What a YopX family protein asks of a minibinder at an exposed strand

The problem at this site is a mixed surface. The target offers a strand whose backbone can pair with a strand from a binder, and that strand carries aromatic side chains that want greasy, well-fitted cover. Around them sit charged groups of both signs, so a side chain that suits one spot may be repelled a few residues away. A binder has to pair with the strand, cover the aromatics and match the charges all at once.

The target is a bacterial YopX family protein, and the sequence shown may be only one of its domains. The binder is a 65-residue minibinder. Nothing here is measured: structures and outcomes alike are computed, with the effect of each substitution inferred from how a structure prediction model rates the interface.

Target sequence: MNREILFRGKRVDNGEWVEGYYVDENCMNLPFDDPDTGTRYFSFVEVDDNTIGQYTGWKFCDKKCFVGDIVKSDYGIAIVKFGIYKICDNIGEFMFETIGNFIEYENGETTTPQVNYMGYFEIIGNIHDNSELGGLTNETNS
Starting binder: SNNGVQISLTPYELVVRIPPGAKEVALRMLREMLARLERDAGGMTEEERQKRMSLLRKAINALEN

Predicted structure:
Amino acid sequence: MNREILFRGKRVDNGEWVEGYYVDENCMNLPFDDPDTGTRYFSFVEVDDNTIGQYTGWKFCDKKCFVGDIVKSDYGIAIVKFGIYKICDNIGEFMFETIGNFIEYENGETTTPQVNYMGYFEIIGNIHDNSELGGLTNETNS
Amino acid sequence: SNNGVQISLTPYELVVRIPPGAKEVALRMLREMLARLERDAGGMTEEERQKRMSLLRKAINALEN
């Protein structure tokens, strides 16, 4: 359940990650309302559109998981993606196919935290900062 | 500043701090900043000027709606 509709993006001016709302093309809005004073902050920041990723609504070890994150489980290393994905039963039959956030391992198998019986994921990086790890899903058979 | 509105603007970032009740002051200040940039480039490049204007327009639109 993604009660927070958030994106992240990397600022073009300093390379720092920011979290907020996607406005258009290369811009994010980072609003904040201070509940103690009633002061409102509006921030509009240019980001690299290639780095923009949506918050999945998942948290692993209290860390928010965004599309493009690289995660580790007992099955190995995987990439968090958004798109059409399939879930198969324990004998590889009947697929539940839908659109949404999913985790894809190097071998192409897909899962979500709701269906992963191992129970643990750890965010170990992301495809934008850790391009060497991102190649795990870009398999080129040798 | 009137009612504590603070605005920080670069080509890459606009931050507006709006204390309670100061929305219209913030809009006036943003519109004034935009109008100045529309008339005078000063010492900035056209790219820098247009980036600042784009951010100001986004902020004005967000506060009007």

In the starting model, binder strand 2 pairs with the target strand through backbone H-bonds from L14 to F44, V16 to F42 and I18 to R40. Binder helix 2 lies over the target's F42 and F44, with K51 forming a salt bridge to the target's E46 and K58 one to its D24. Each trial below is compared with the current lead, which at first is this starting design.

Trial 1 combines E13M and L14E, neighbors on binder strand 2. The pair is computed to be strongly unfavorable, so the start remains the current lead. Before the change, E13 forms a salt bridge with the target's R11 and L14 pairs with F44 through its backbone. Afterwards the model no longer places either residue reliably. Losing a negative charge opposite R11 probably hurts, though the two substitutions can't be separated.

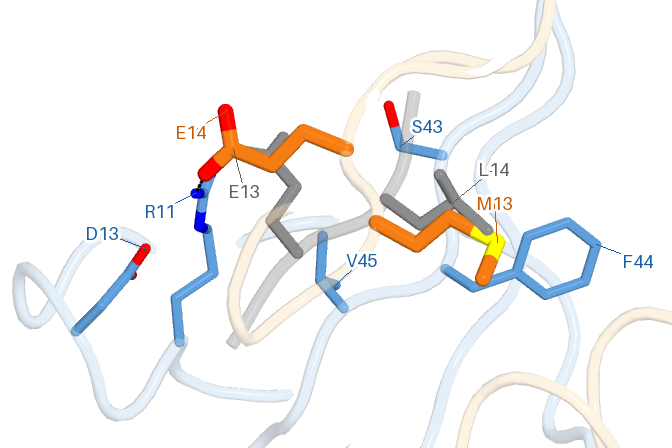
Close-up of E13M and L14E, with the old side chains in gray, the new ones in orange and the target's R11, D13, S43, F44 and V45 in blue. Dashes in these pictures mark polar contacts in a single prediction; a bond that most other predictions lack is treated as absent in the text.

Trial 2 is L55H, on binder helix 2. It is computed to be unfavorable and is not kept. L55 rests against the target's F44; H55 only grazes F44 and C27. The likely reason is polarity, since histidine is a poorer partner for a greasy aromatic ring than leucine is.

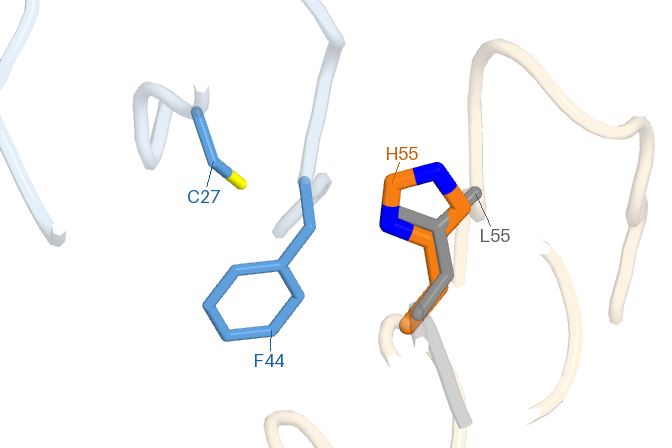
Close-up of L55H beside the target's C27 and F44.

Trial 3 is P19I, in the loop after binder strand 2. This too is computed to be unfavorable, and the lead doesn't change. Both side chains make only slight contact with the target's T39. The binder's E13 now lies near the target's D13, a like charge, but the contacts don't really explain the result.

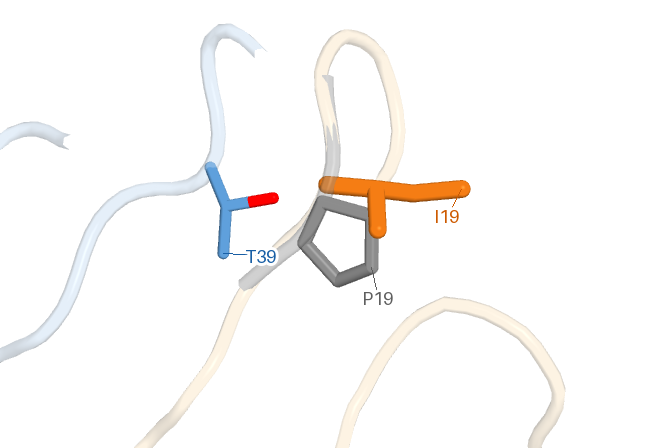
Close-up of P19I beside the target's T39.

Trial 4 pairs Y12D with E13I, where the loop runs into binder strand 2. Computed to be unfavorable, the pair is dropped. D12 keeps the backbone H-bond to the target's E46 and still touches V12 and D13, while I13 keeps its contact with V45 but loses the salt bridge to R11. An added acid beside the target's D13 and E46 is a plausible cause, as is the lost salt bridge; the trial can't apportion blame.

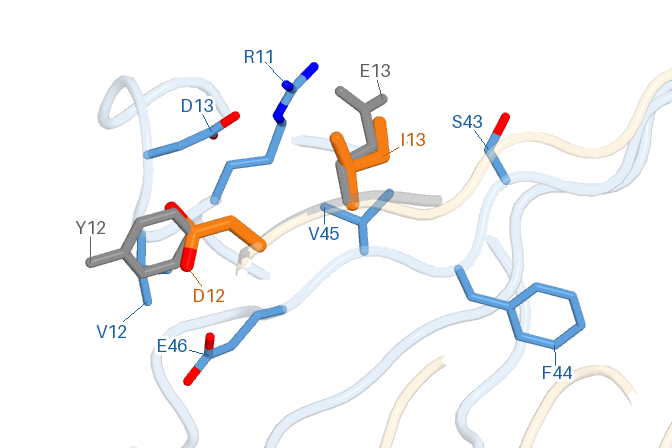
Close-up of Y12D and E13I, with the target's R11, V12, D13, S43, F44, V45 and E46.

Trial 5 is I18L, near the end of binder strand 2. The substitution is computed to be favorable, and the design carrying L18 becomes the current lead. The backbone H-bond to the target's R40 is unchanged, and the leucine side chain now also rests against R40 and F42. That extra nonpolar contact may account for the gain.

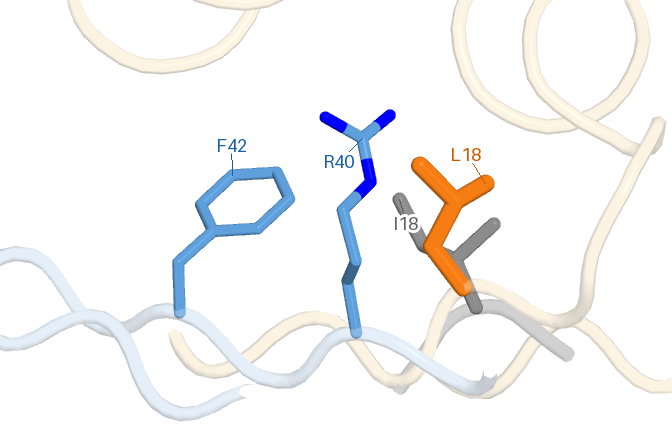
Close-up of I18L beside the target's R40 and F42.

Trial 6 brings together Y12H, in the loop, and A62F, on binder helix 2. Together they are computed to be favorable, and both are carried forward. H12 keeps Y12's contacts with V12 and D13 and its backbone H-bond to E46, and adds a side-chain H-bond to E46. F62 reaches F42 as well as F44, where A62 met only F44. Either change could plausibly help, the second by putting a larger aromatic against aromatics, but neither is tested alone.

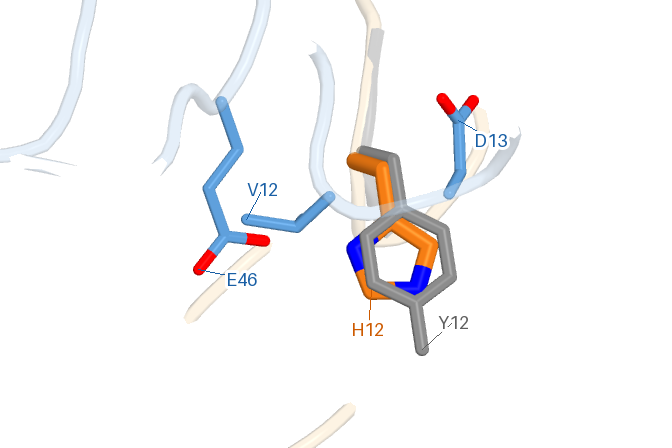
Close-up of Y12H beside the target's V12, D13 and E46.

Trial 7 combines L18I, which restores the starting residue, with A59F on binder helix 2. This pair is computed to be favorable, so the current lead now has I18, H12, F59 and F62. I18 keeps its backbone H-bond to R40 and touches F42. F59 covers both F42 and F44, where A59 reached only F44. Elsewhere, K58 gains an H-bond to the target's N26 and E13 one to S43, while V15 and V16 lose side-chain contacts. The larger aromatic surface is a reasonable explanation, though the trial doesn't isolate it.

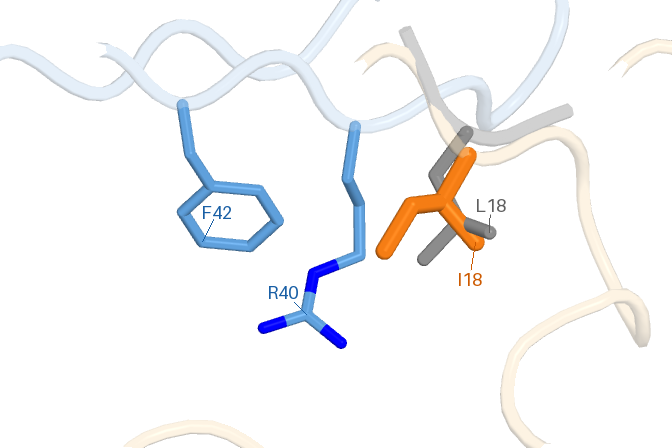
Close-up of L18I beside the target's R40 and F42.

Trial 8 joins L14A, on strand 2, to F59N, on helix 2. The result is computed to be strongly unfavorable, and the lead stands. A14 keeps the backbone H-bond to F44, but N59 no longer reaches F42, and K58 loses its H-bond to N26. A small polar side chain is probably a weak substitute for phenylalanine here; how much the smaller residue at 14 adds is unknown.

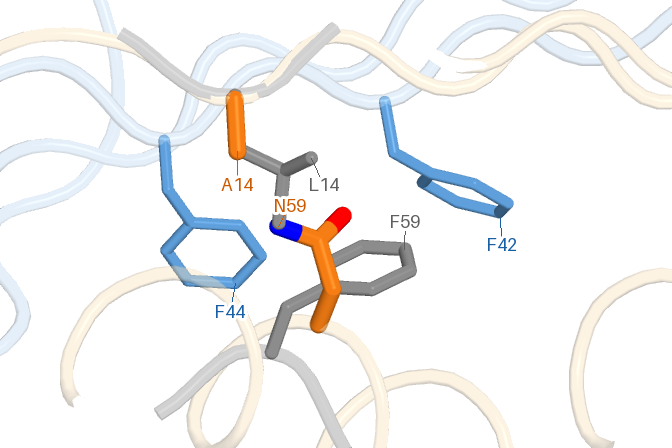
Close-up of L14A and F59N beside the target's F42 and F44.

Trial 9 replaces both loop prolines, as P19E and P20I. Again the outcome is computed to be unfavorable, and the prolines stay. P20 sits against the target's G38, while I20 only brushes it; position 19 makes slight contact with T39 either way. The weaker contact at G38 may contribute.

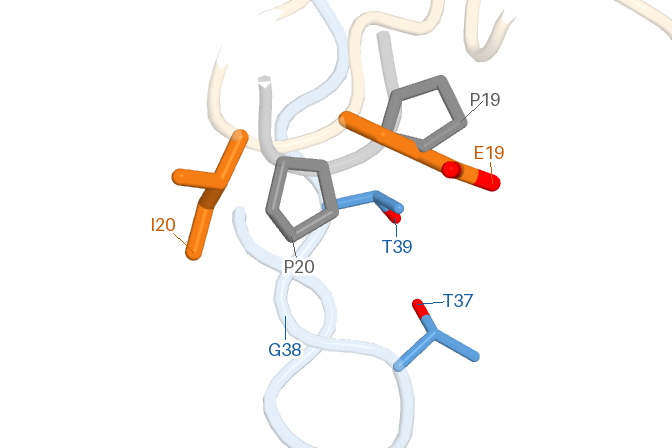
Close-up of P19E and P20I beside the target's T37, G38 and T39.

Trial 10 pairs L14F with F59L. It is computed to be strongly unfavorable and goes no further, even though F14 adds side-chain contact with F44 and L59 still meets F42 and F44. Missing are the salt bridge from K51 to the target's E46 and the H-bond from K58 to N26. Loss of those polar contacts may outweigh the added nonpolar ones.

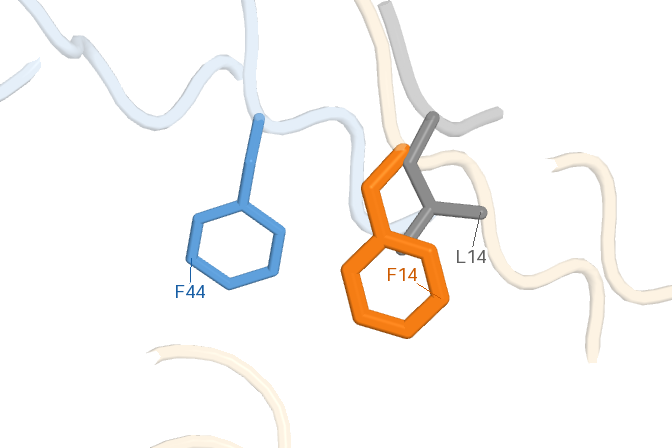
Close-up of L14F beside the target's F44.

Trial 11 tests S8T, on binder strand 1, with E13Q. The two together are computed to be neutral, neither favorable nor unfavorable to any clear degree, so the lead is retained. Position 8 has no steady contact with the target. Q13 swaps the salt bridge to R11 for an H-bond and keeps its contacts with S43 and V45, which may be why the loss of charge costs so little.

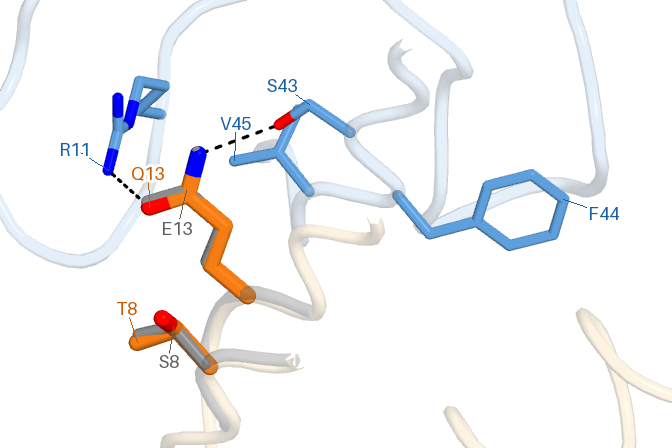
Close-up of S8T and E13Q, with the target's R11, S43, F44 and V45.

Trial 12 is P11T with L14Q. The model computes this pair to be strongly unfavorable, and it is discarded. P11 makes only slight contact with E46 beforehand, and L14 has its backbone H-bond to F44; afterwards neither residue is placed reliably. A polar side chain at 14 may be the problem, but P11T changes at the same time.

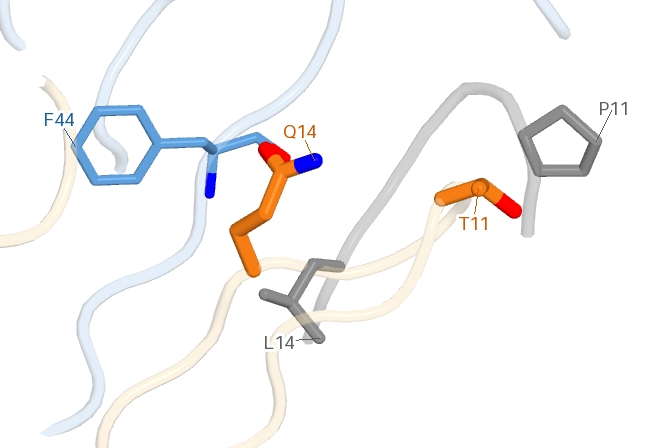
Close-up of P11T and L14Q beside the target's F44.

Trial 13 puts E13Y next to L14K. Strongly unfavorable is the computed verdict, and the lead holds. E13's salt bridge to R11 and H-bond to S43 can't be traced in the new model, which is unreliable at both positions. The pair removes an acid facing R11 and puts a charge in place of a nonpolar residue, and either could be responsible.

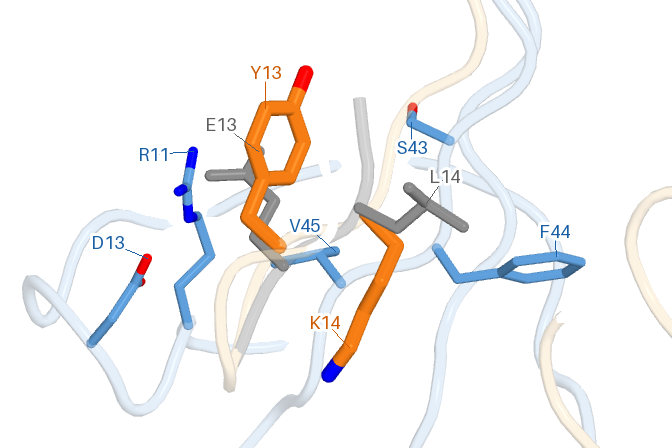
Close-up of E13Y and L14K, with the target's R11, D13, S43, F44 and V45.

Trial 14 repeats E13Q, now with K58Q on helix 2. This combination is computed to be strongly unfavorable and is not adopted. Q13 makes the same contacts as in trial 11, but Q58 loses the salt bridge to the target's D24 and the H-bond to N26, keeping only C27 and F44. Since E13Q is neutral alongside S8T, the lost positive charge at 58 is the likelier cause.

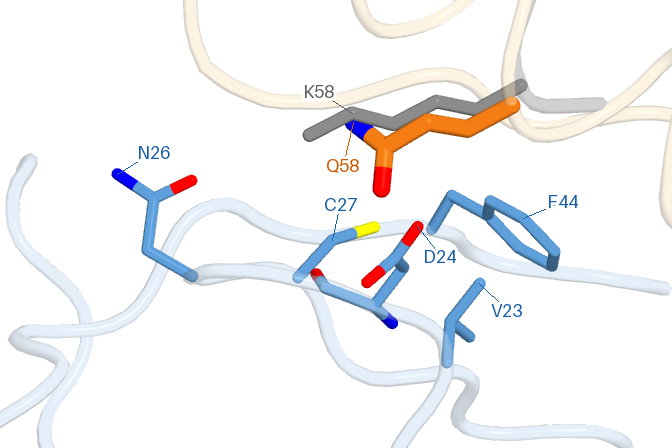
Close-up of K58Q, with the target's V23, D24, N26, C27 and F44.

Trial 15 is L55I. It is computed to be neutral, so L55 stays. I55 still rests against F44, and E13 loses its contact with V45. The two residues are similar in size and equally nonpolar, which fits the small effect.

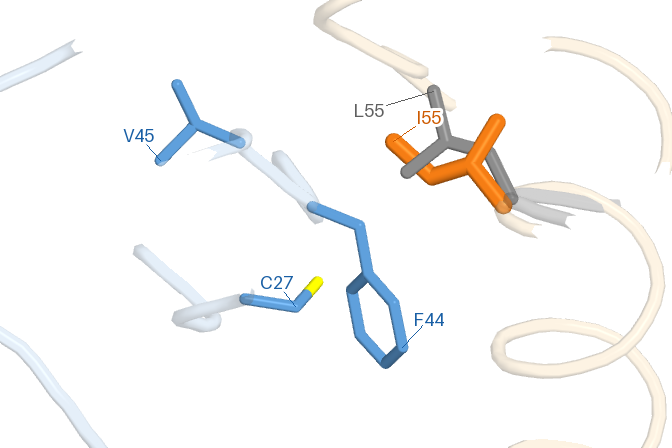
Close-up of L55I beside the target's C27, F44 and V45.

Trial 16 combines L55A and F62H, both on helix 2. The pair is computed to be unfavorable and is rejected. A55 scarcely reaches F44, whereas H62 still touches F42 and F44. Alanine is probably too small to fill the space at 55, though the more polar ring at 62 may also matter.

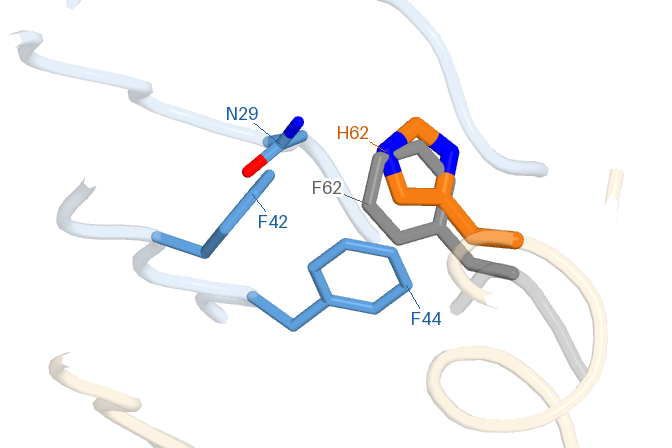
Close-up of F62H beside the target's N29, F42 and F44.

Trial 17 places L14V and I18W on strand 2. These are computed to be strongly unfavorable together, and the lead is unchanged. Both backbone H-bonds survive, V14 touches F44, and W18 covers R40 and F42. K58 loses its H-bond to N26, but that alone hardly explains so large a drop.

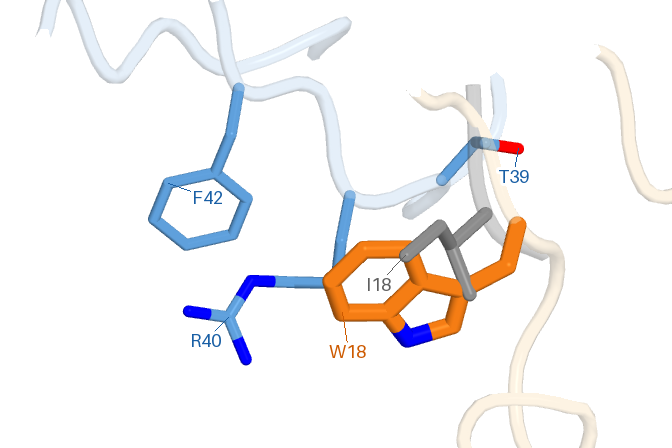
Close-up of I18W beside the target's T39, R40 and F42.

Trial 18 is L14Y with V16I, again on strand 2. Computed to be strongly unfavorable, it leaves the lead as it was. L14 and V16 pair through their backbones with F44 and F42, and neither position is reliably placed after the change. The bulkier side chains may fit poorly, but the model doesn't show how.

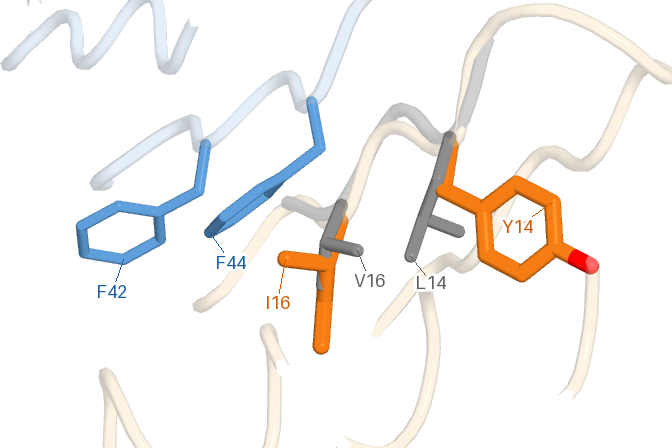
Close-up of L14Y and V16I beside the target's F42 and F44.

Trial 19 is P20F, in the loop. It is computed to be unfavorable, and P20 is kept. F20 gains a backbone H-bond to G38 but loses the proline's side-chain contact there, and H12 moves off the target's V12. Why the exchange comes out negative isn't clear from these contacts.

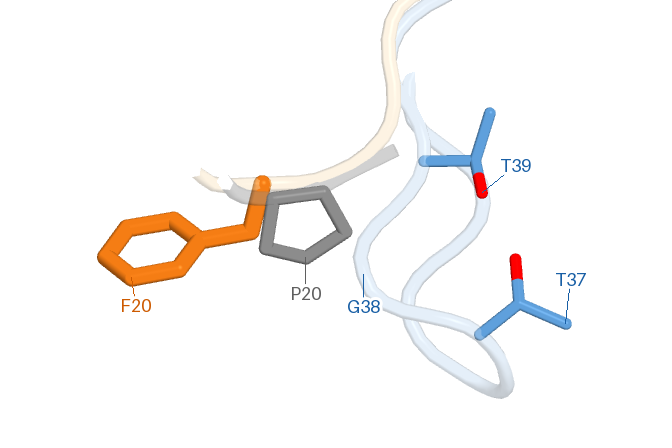
Close-up of P20F beside the target's T37, G38 and T39.

The best design overall is therefore the lead from trial 7. It differs from the start by Y12H, A59F and A62F, and it is computed to be strongly favorable relative to that start.

Final binder: SNNGVQISLTPHELVVRIPPGAKEVALRMLREMLARLERDAGGMTEEERQKRMSLLRKFINFLEN

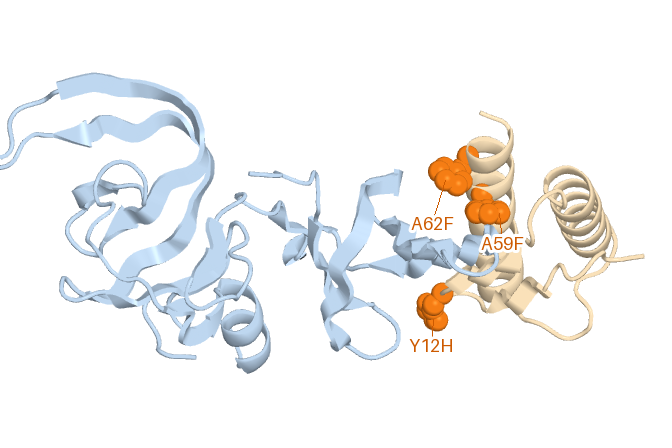
The whole final complex, with the target in pale blue, the binder in pale orange and the side chains that differ from the start as orange spheres.

What does this target want from a binder? The predictions favor a strand that pairs with the target's R40, F42 and F44, and a helix that covers the two phenylalanines. On that helix, position 55 needs a mid-sized nonpolar side chain: leucine and isoleucine are about equal, while histidine is unfavorable, as is alanine when tested with F62H. Phenylalanine at 59 and 62 is favored, although each arrived with another substitution. Position 58 appears to need a positive charge for the target's D24.

On the strand, leucine is the safest choice at 14. Every replacement tried there is strongly unfavorable, including ones that touch F44, but each came with a partner, so the case is consistent rather than proven. Position 18 accepts isoleucine or leucine; tryptophan is doubtful, having been tried only with L14V. At 13, glutamate or glutamine can engage the target's R11, and nonpolar or aromatic replacements appear only in unfavorable pairs. Histidine suits position 12 beside the target's E46, while adding an acid there is a risk. In the loop, the predictions favor keeping both P19 and P20.